# Substitutions in a minibinder against ribosomal protein bS16

The target was bS16, a protein of the small subunit of the bacterial ribosome. Its binding site spanned strands, loops and a helix, mixing basic side chains with hydrophobic patches.

Target sequence: MAVKLRLQRRGSNKRPFYRIVVANNTSPRDGRFIEIIGTYNPLTEPAALKIDEERALNWLKEGAQPTDTVRSLFSKQGIMEKFHNIKNGK

Starting minibinder, 90 residues: DKKKIKKLLNKIKDKIKDVSKKFKKFKKEKKGKKKDKLRESLFEQIDEIEDKIEKFILLTAESSINLKKYMYLAASFFDYLNSVVKELRA

Predicted starting complex, target first:
């Protein structure tokens, strides 16, 4: 399954915020997606980041590929470390 | 780093110009395999640009350099690209 984890823009031009979505690799970024696993608002102080860790880990185990940015956001929440530990049998 | 963020912004602008030129070609092309080829190429280019916009957002948020200005600019890039995608799918 060719599945991506990426940011989807929501809100307005002057008040953008982002959803972290699971989508088919061929789906347009503003189009259909499989599900929402988090939100990211870069305009708050501190920046607001919420990720459903269980769902994120399950999709990573299924082979979903995060964009470099989503990978960085996952790392901030410890998700990438947990995923690598699971893969290495820790 | 202010230099790294500005370099990425300039790259995004250049790639959006490339999309604009190819999109004009797409609109002039009659229905057929050539138009379908342009559509697929544009989808690929837009996906790559949107990944770069994601990175630009993260770097800007982490540094707080020109935070409001750059977040508004990123949103406008997404708005333009989304409008192109809607026409590609029509």
């Amino acid at each position: 399954m060719a599945v991506k984890l990426r940011l989807q823009r929501r809100g307005s031009n002057k008040r953008p915020f982002y959803r972290i979505v699971v989508a088919n690799n061929t789906s347009p970024r503003d189009g259909r997606f499989i599900e929402i696993i988090g939100t990211y608002n870069p305009l708050t102080e501190p920046a607001a980041l919420k990720i459903d860790e269980e769902r994120a880990l399950n999709w990573l185990k299924e082979g979903a590929q995060p964009t470099d940015t989503v990978r960085s956001l996952f790392s901030k929440q410890g998700i990438m470390e947990k995923f690598h530990n699971i893969k290495n049998g820790k | 780093d202010k230099k790294k963020i500005k370099k990425l912004l300039n790259k995004i602008k250049d790639k959006i110009k490339d999309v604009s030129k190819k999109f004009k070609k797409f609109k002039k092309e009659k229905k057929g395999k050539k138009k379908d080829k342009l559509r697929e190429s544009l989808f690929e280019q837009i996906d790559e640009i949107e990944d770069k916009i994601e990175k630009f957002i993260l770097l800007t948020a982490e540094s707080s350099i020109n935070l409001k200005k750059y977040m508004y600019l990123a949103a406008s890039f997404f708005d333009y690209l989304n409008s192109v995608v809607k026409e590609l799918r029509a």

The binder presented its second and third helices to the site. Helix 2 ran from the target's Lys4, Arg6 and Arg29 toward Thr69 and Lys76, while helix 3 covered target residues including Arg9, Lys14, Pro16 and Leu43. All structures and outcomes were computed, so each verdict came from a prediction rather than an assay. Each mutant was made from the current lead, initially the starting design, and only improvements were carried forward.

1. Y72H replaced the binder's Tyr72, which rested against target Lys14 from helix 3. With this substitution, predicted affinity was essentially preserved, and the lead was unchanged. His72 kept the contact and added a hydrogen bond to the Lys14 backbone, suggesting that a smaller ring could serve about as well.

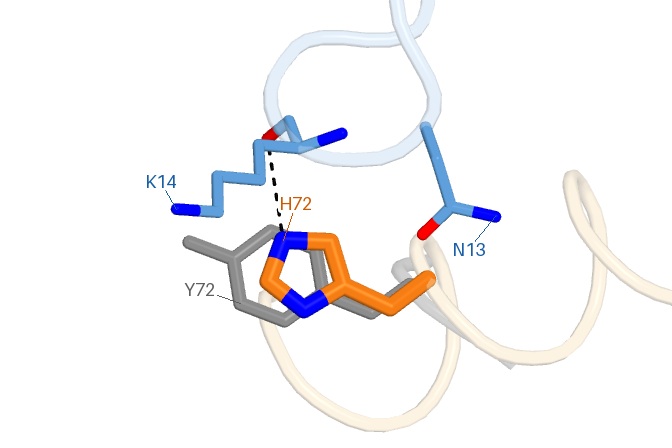
Y72H beside target Asn13 and Lys14, with the old side chain in gray, the new one in orange and target residues in blue. Only one of the repeated predictions is pictured each time, with dashes for its possible hydrogen bonds; the description keeps to bonds found in a majority of the models.

2. E54I/R89L altered both contact helices. Binder Glu54, in helix 2, formed a salt bridge with target Arg29, hydrogen-bonded to Thr67 and the Leu7 backbone, and lay against Thr69; binder Arg89, in helix 3, touched target Pro28. According to the model, the pair likely diminished binding. The mutant could not be placed reliably on the target. Loss of the glutamate's polar bonds was a plausible cause, but either substitution could have contributed.

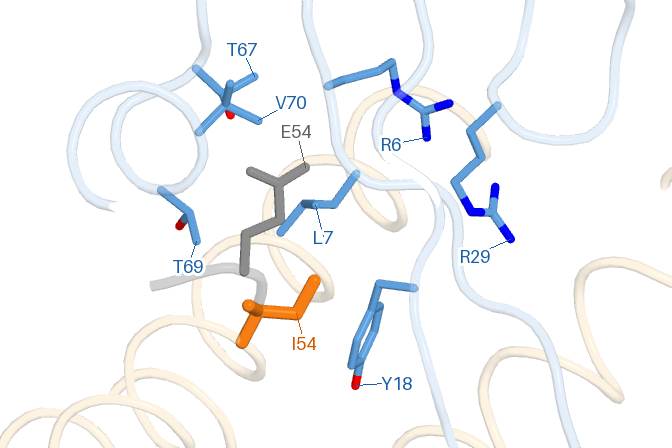
E54I among target residues including Leu7, Arg29, Thr67 and Thr69.

3. E54H changed only the glutamate that linked target Leu7, Arg29 and Thr67. The computed verdict was a loss, with no dependable bound structure. Histidine can form hydrogen bonds, but it lacks a negative charge and probably could not replace the carboxylate beside Arg29.

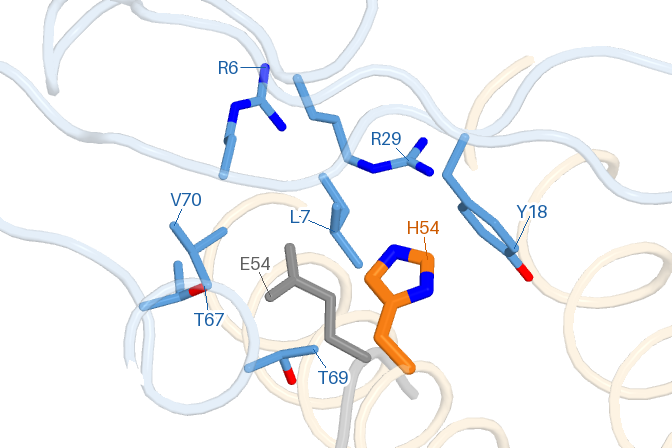
E54H with the surrounding target residues, including Leu7, Arg29 and Thr67.

4. Y72F/F78L changed two aromatic residues of helix 3: Tyr72, against target Lys14, and Phe78, against target Arg9, Tyr18 and Arg29. Relative to the current lead, the mutant was predicted to be a roughly equivalent binder, and it was set aside. Phe72 touched target Asn13 and Lys14, whereas Leu78 retained only Arg9. Neither the hydroxyl at 72 nor the ring at 78 appeared essential, although opposing effects might have cancelled.

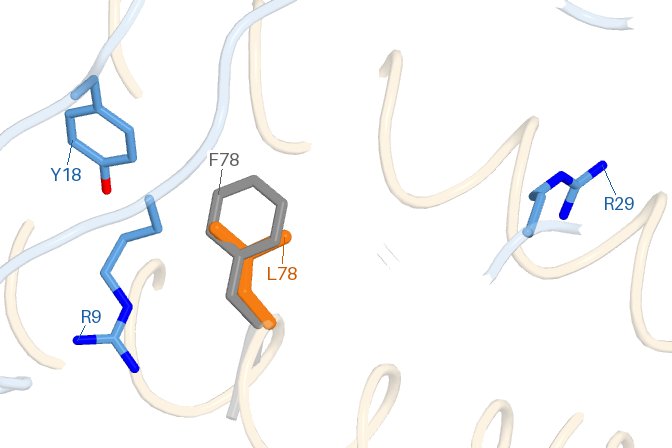
F78L beside target Arg9, Tyr18 and Arg29.

5. E54L put leucine in place of the glutamate bonded to target Leu7, Arg29 and Thr67. It was predicted to make the binder looser than the current lead, and the complex was too uncertain to show contacts. Like isoleucine and histidine, leucine lacks a carboxylate, which suggested that this site favored a charged hydrogen-bond acceptor.

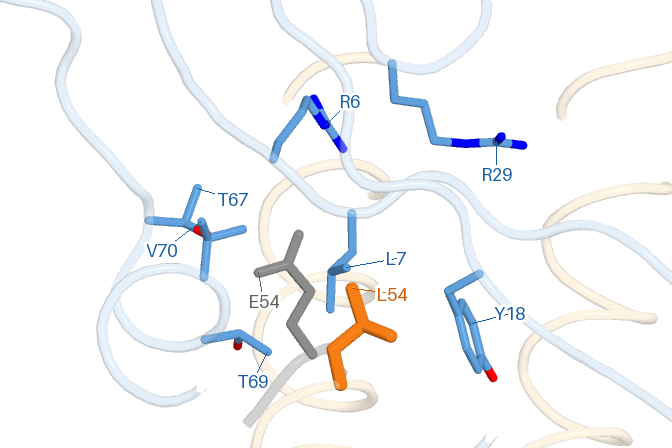
E54L in the neighborhood of target Leu7, Arg29, Thr67 and Thr69.

6. S64N changed a binder loop serine that had no persistent contact with the target. Modelled affinity stayed about level, and the serine was retained. Asn64 likewise made no lasting contact, which probably explained the tolerance. Elsewhere, binder Tyr72 gained contacts with target Lys14 and Pro16, while binder Asp51 and Glu54 lost their salt bridges to target Arg29, without evident net effect.

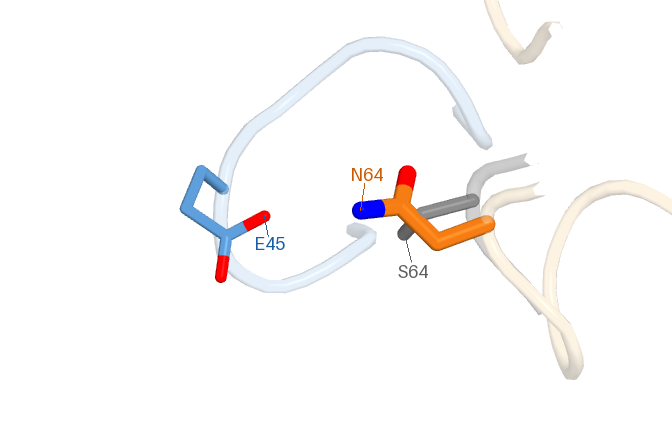
S64N shown with target Glu45.

7. F78W/K86R enlarged the helix 3 ring lying against target Arg9, Tyr18 and Arg29, and exchanged a lysine that only grazed target Asp30. The model indicated that the pair likely enhanced binding, and this mutant became the current lead. Trp78 kept the old partners and also reached target Leu7. Arg86 remained marginal, and binder Arg89 eased away from target Pro28. Better packing by the broad indole was a reasonable explanation, although neither substitution was tested alone.

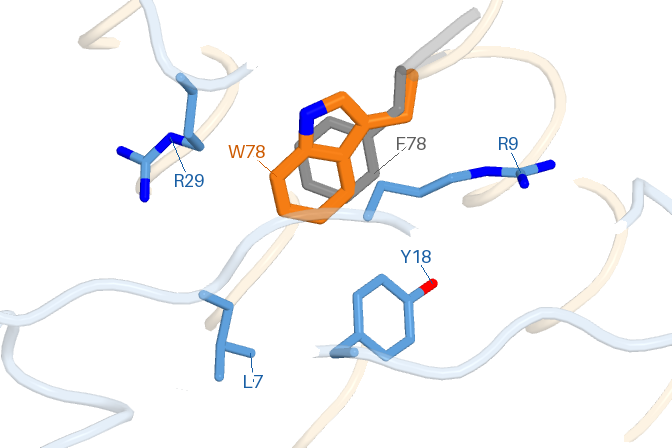
F78W with target Leu7, Arg9, Tyr18 and Arg29.

8. R89L replaced the arginine near the binder's C terminus, which now only brushed target Pro28, Asp30 and Gly31. The prediction returned a loss and no reliable placement. Such light contacts did not explain the result, though attraction to Asp30 may have mattered.

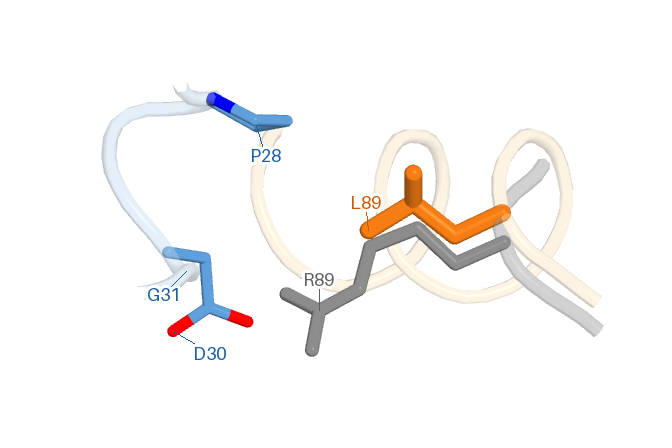
R89L near target Pro28, Asp30 and Gly31.

9. E62R/Y72E reversed the charge of Glu62, the helix 2 salt-bridge partner of target Lys76, and replaced the ring against target Lys14 with a carboxylate. Compared with the current lead, the mutant was predicted to be a far poorer binder. Its bound position was uncertain. Repulsion from Lys76, loss of ring packing, or both could have been responsible.

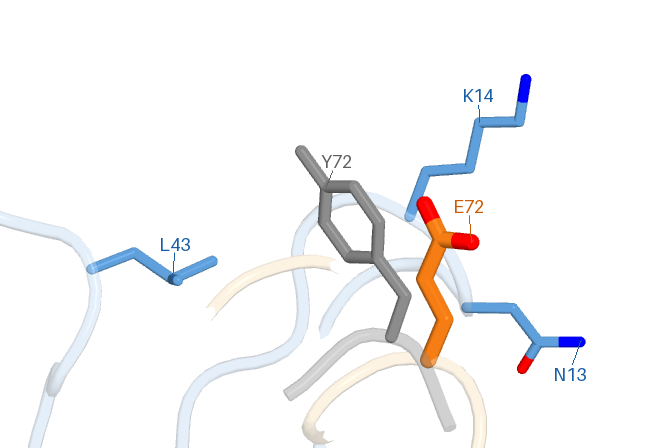
Y72E with target Asn13, Lys14 and Leu43.

10. D47W/E50D changed two acidic residues of helix 2. In the starting design, Asp47 had paired with target Lys4, Arg6 and Arg29, and Glu50 with Arg29, and the current lead preserved these bonds. The substitutions were predicted to make the binder much looser, and no trustworthy complex emerged. Tryptophan removed a charge and added bulk beside a basic cluster, while aspartate shortened the reach toward Arg29; their effects could not be separated.

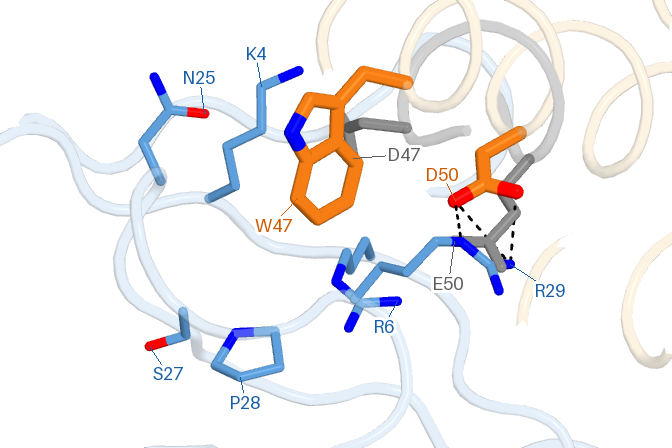
D47W/E50D with target residues including Lys4, Arg6, Pro28 and Arg29.

11. I57M/N82Y replaced Ile57 of helix 2, seated against target Tyr18 and Pro42, and Asn82 of helix 3, against target Asp30. With both changes, predicted affinity fell sharply, and the new contacts could not be established. Flexible methionine may have fitted less well than branched isoleucine, or tyrosine may have crowded Asp30.

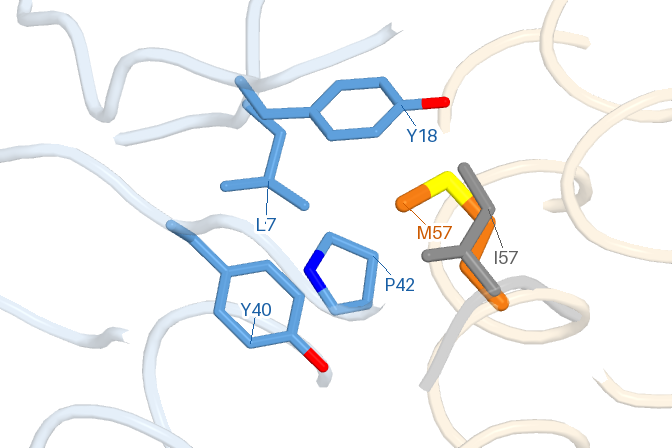
I57M beside target Leu7, Tyr18, Tyr40 and Pro42.

12. F43W enlarged the binder's Phe43, a helix 2 residue that leaned on target Pro28. By the model's account, this likely weakened binding. Trp43 held no consistent target contact, although binder Lys55 gained one with target Asp68. The larger ring apparently could not occupy the phenylalanine's place against the proline.

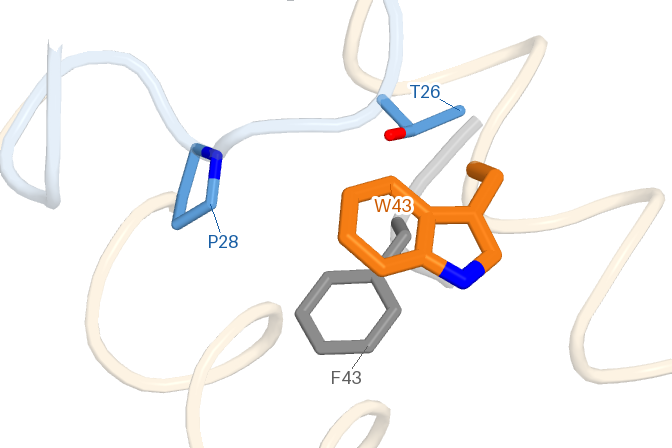
F43W shown with target Thr26 and Pro28.

13. A75Y/N82K altered two helix 3 residues, Ala75 against target Pro16 and Asn82 against target Asp30. The computed result was a large loss, without a credible bound arrangement. Tyrosine may have been too big for the alanine's space. However, both mutants that replaced Asn82 had fared badly, so that position remained suspect too.

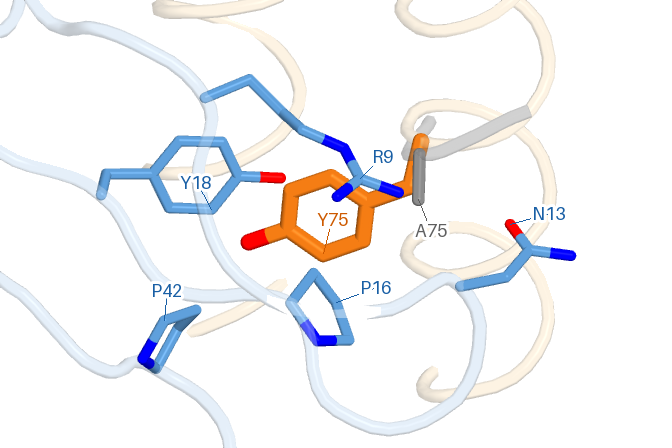
A75Y, laid onto the earlier design's pose, with target Arg9, Asn13, Pro16, Tyr18 and Pro42.

14. E50Y replaced the helix 2 glutamate that both lay along target Arg29 and formed a salt bridge with it. Relative to the current lead, the mutant was predicted to be a far better binder, and it took over as lead. Tyr50 still lay against Arg29, perhaps favorably because an aromatic face can attract a guanidinium group. Wider shifts may also have contributed: binder Ala75 and Asp79 settled against target Arg9, and binder Arg89 regained target Pro28. Binder Phe43 meanwhile left that proline, and binder Asp47 lost its bridge to target Lys4.

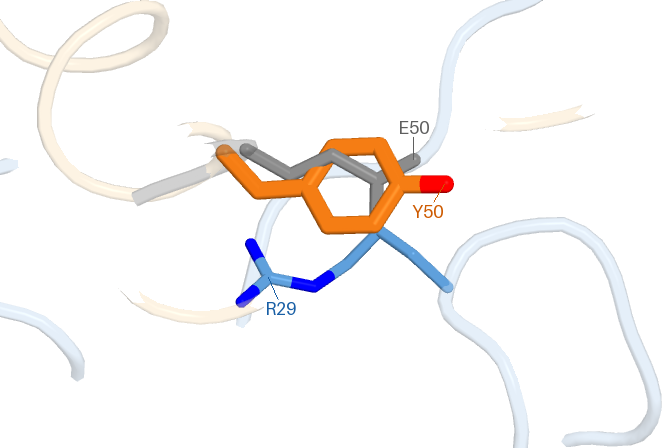
E50Y beside target Arg29.

15. M71R replaced the helix 3 methionine nestled against target Pro42 and Leu43. It was predicted to leave the binder far looser than the current lead. Arg71 kept both contacts and added a hydrogen bond to the Pro42 backbone, so contacts alone did not explain the decline. The cost of stripping water from a charge on this hydrophobic patch probably outweighed the new bond.

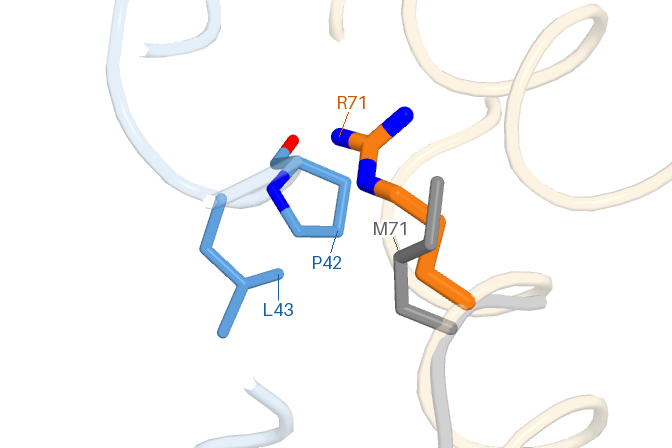
M71R with target Pro42 and Leu43.

16. K68Q neutralized a helix 3 lysine that only skimmed target Leu43. With this substitution, modelled affinity climbed, and the mutant became the current lead. Gln68 lightly touched target Lys14 and Leu43, and binder Tyr72 and Ala75 gained contact with target Asn13. Packing was lost between binder Trp78 and target Tyr18, and between binder Asp79 and target Arg9. Removing a positive charge near Lys14 may have let that target loop settle closer.

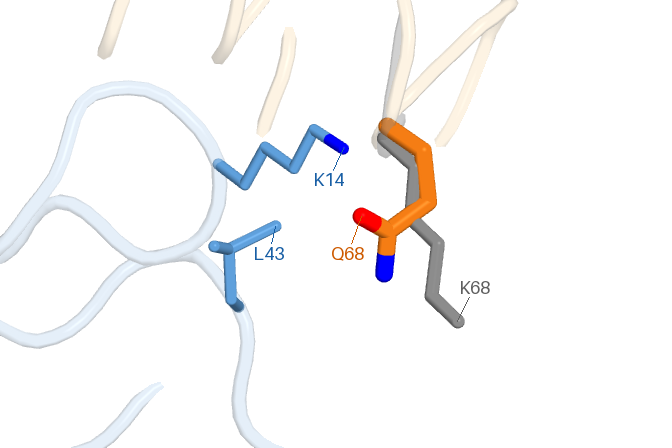
K68Q near target Lys14 and Leu43.

The best design carried E50Y/K68Q/F78W/K86R. It was predicted to bind far better than the starting design, and its interface was modelled with confidence.

Final sequence: DKKKIKKLLNKIKDKIKDVSKKFKKFKKEKKGKKKDKLRESLFEQIDEIYDKIEKFILLTAESSINLQKYMYLAASFWDYLNSVVRELRA

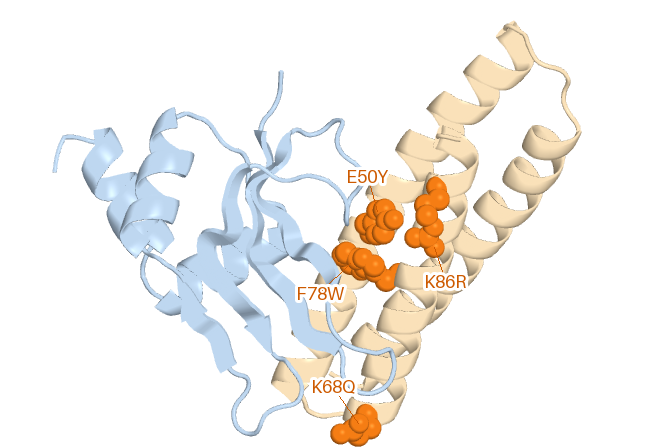
The final complex, with the target in pale blue, the binder in pale orange and the side chains of E50Y/K68Q/F78W/K86R as orange spheres.

The predictions favored a binder that surrounded target Arg29 with both acids and aromatic rings. Binder Asp47, Asp51 and Glu54 supplied the charge, with Glu54 also bonding to target Leu7 and Thr67. Tyr50 and Trp78 supplied the rings, although Trp78 was tested only alongside Arg86. Near target Pro42 and Leu43, the predictions preferred uncharged Met71 and Gln68 to basic residues, while Phe43 and Arg89 were worth keeping near target Pro28. Binder position 72 accepted each ring tried.

The changes to avoid, by the same predictions, were removal of the carboxylate at binder position 54, arginine at 71, tryptophan at 43 and leucine at 89. Paired substitutions argued more tentatively for keeping acids at 47 and 62, isoleucine at 57, a small residue at 75 and asparagine at 82.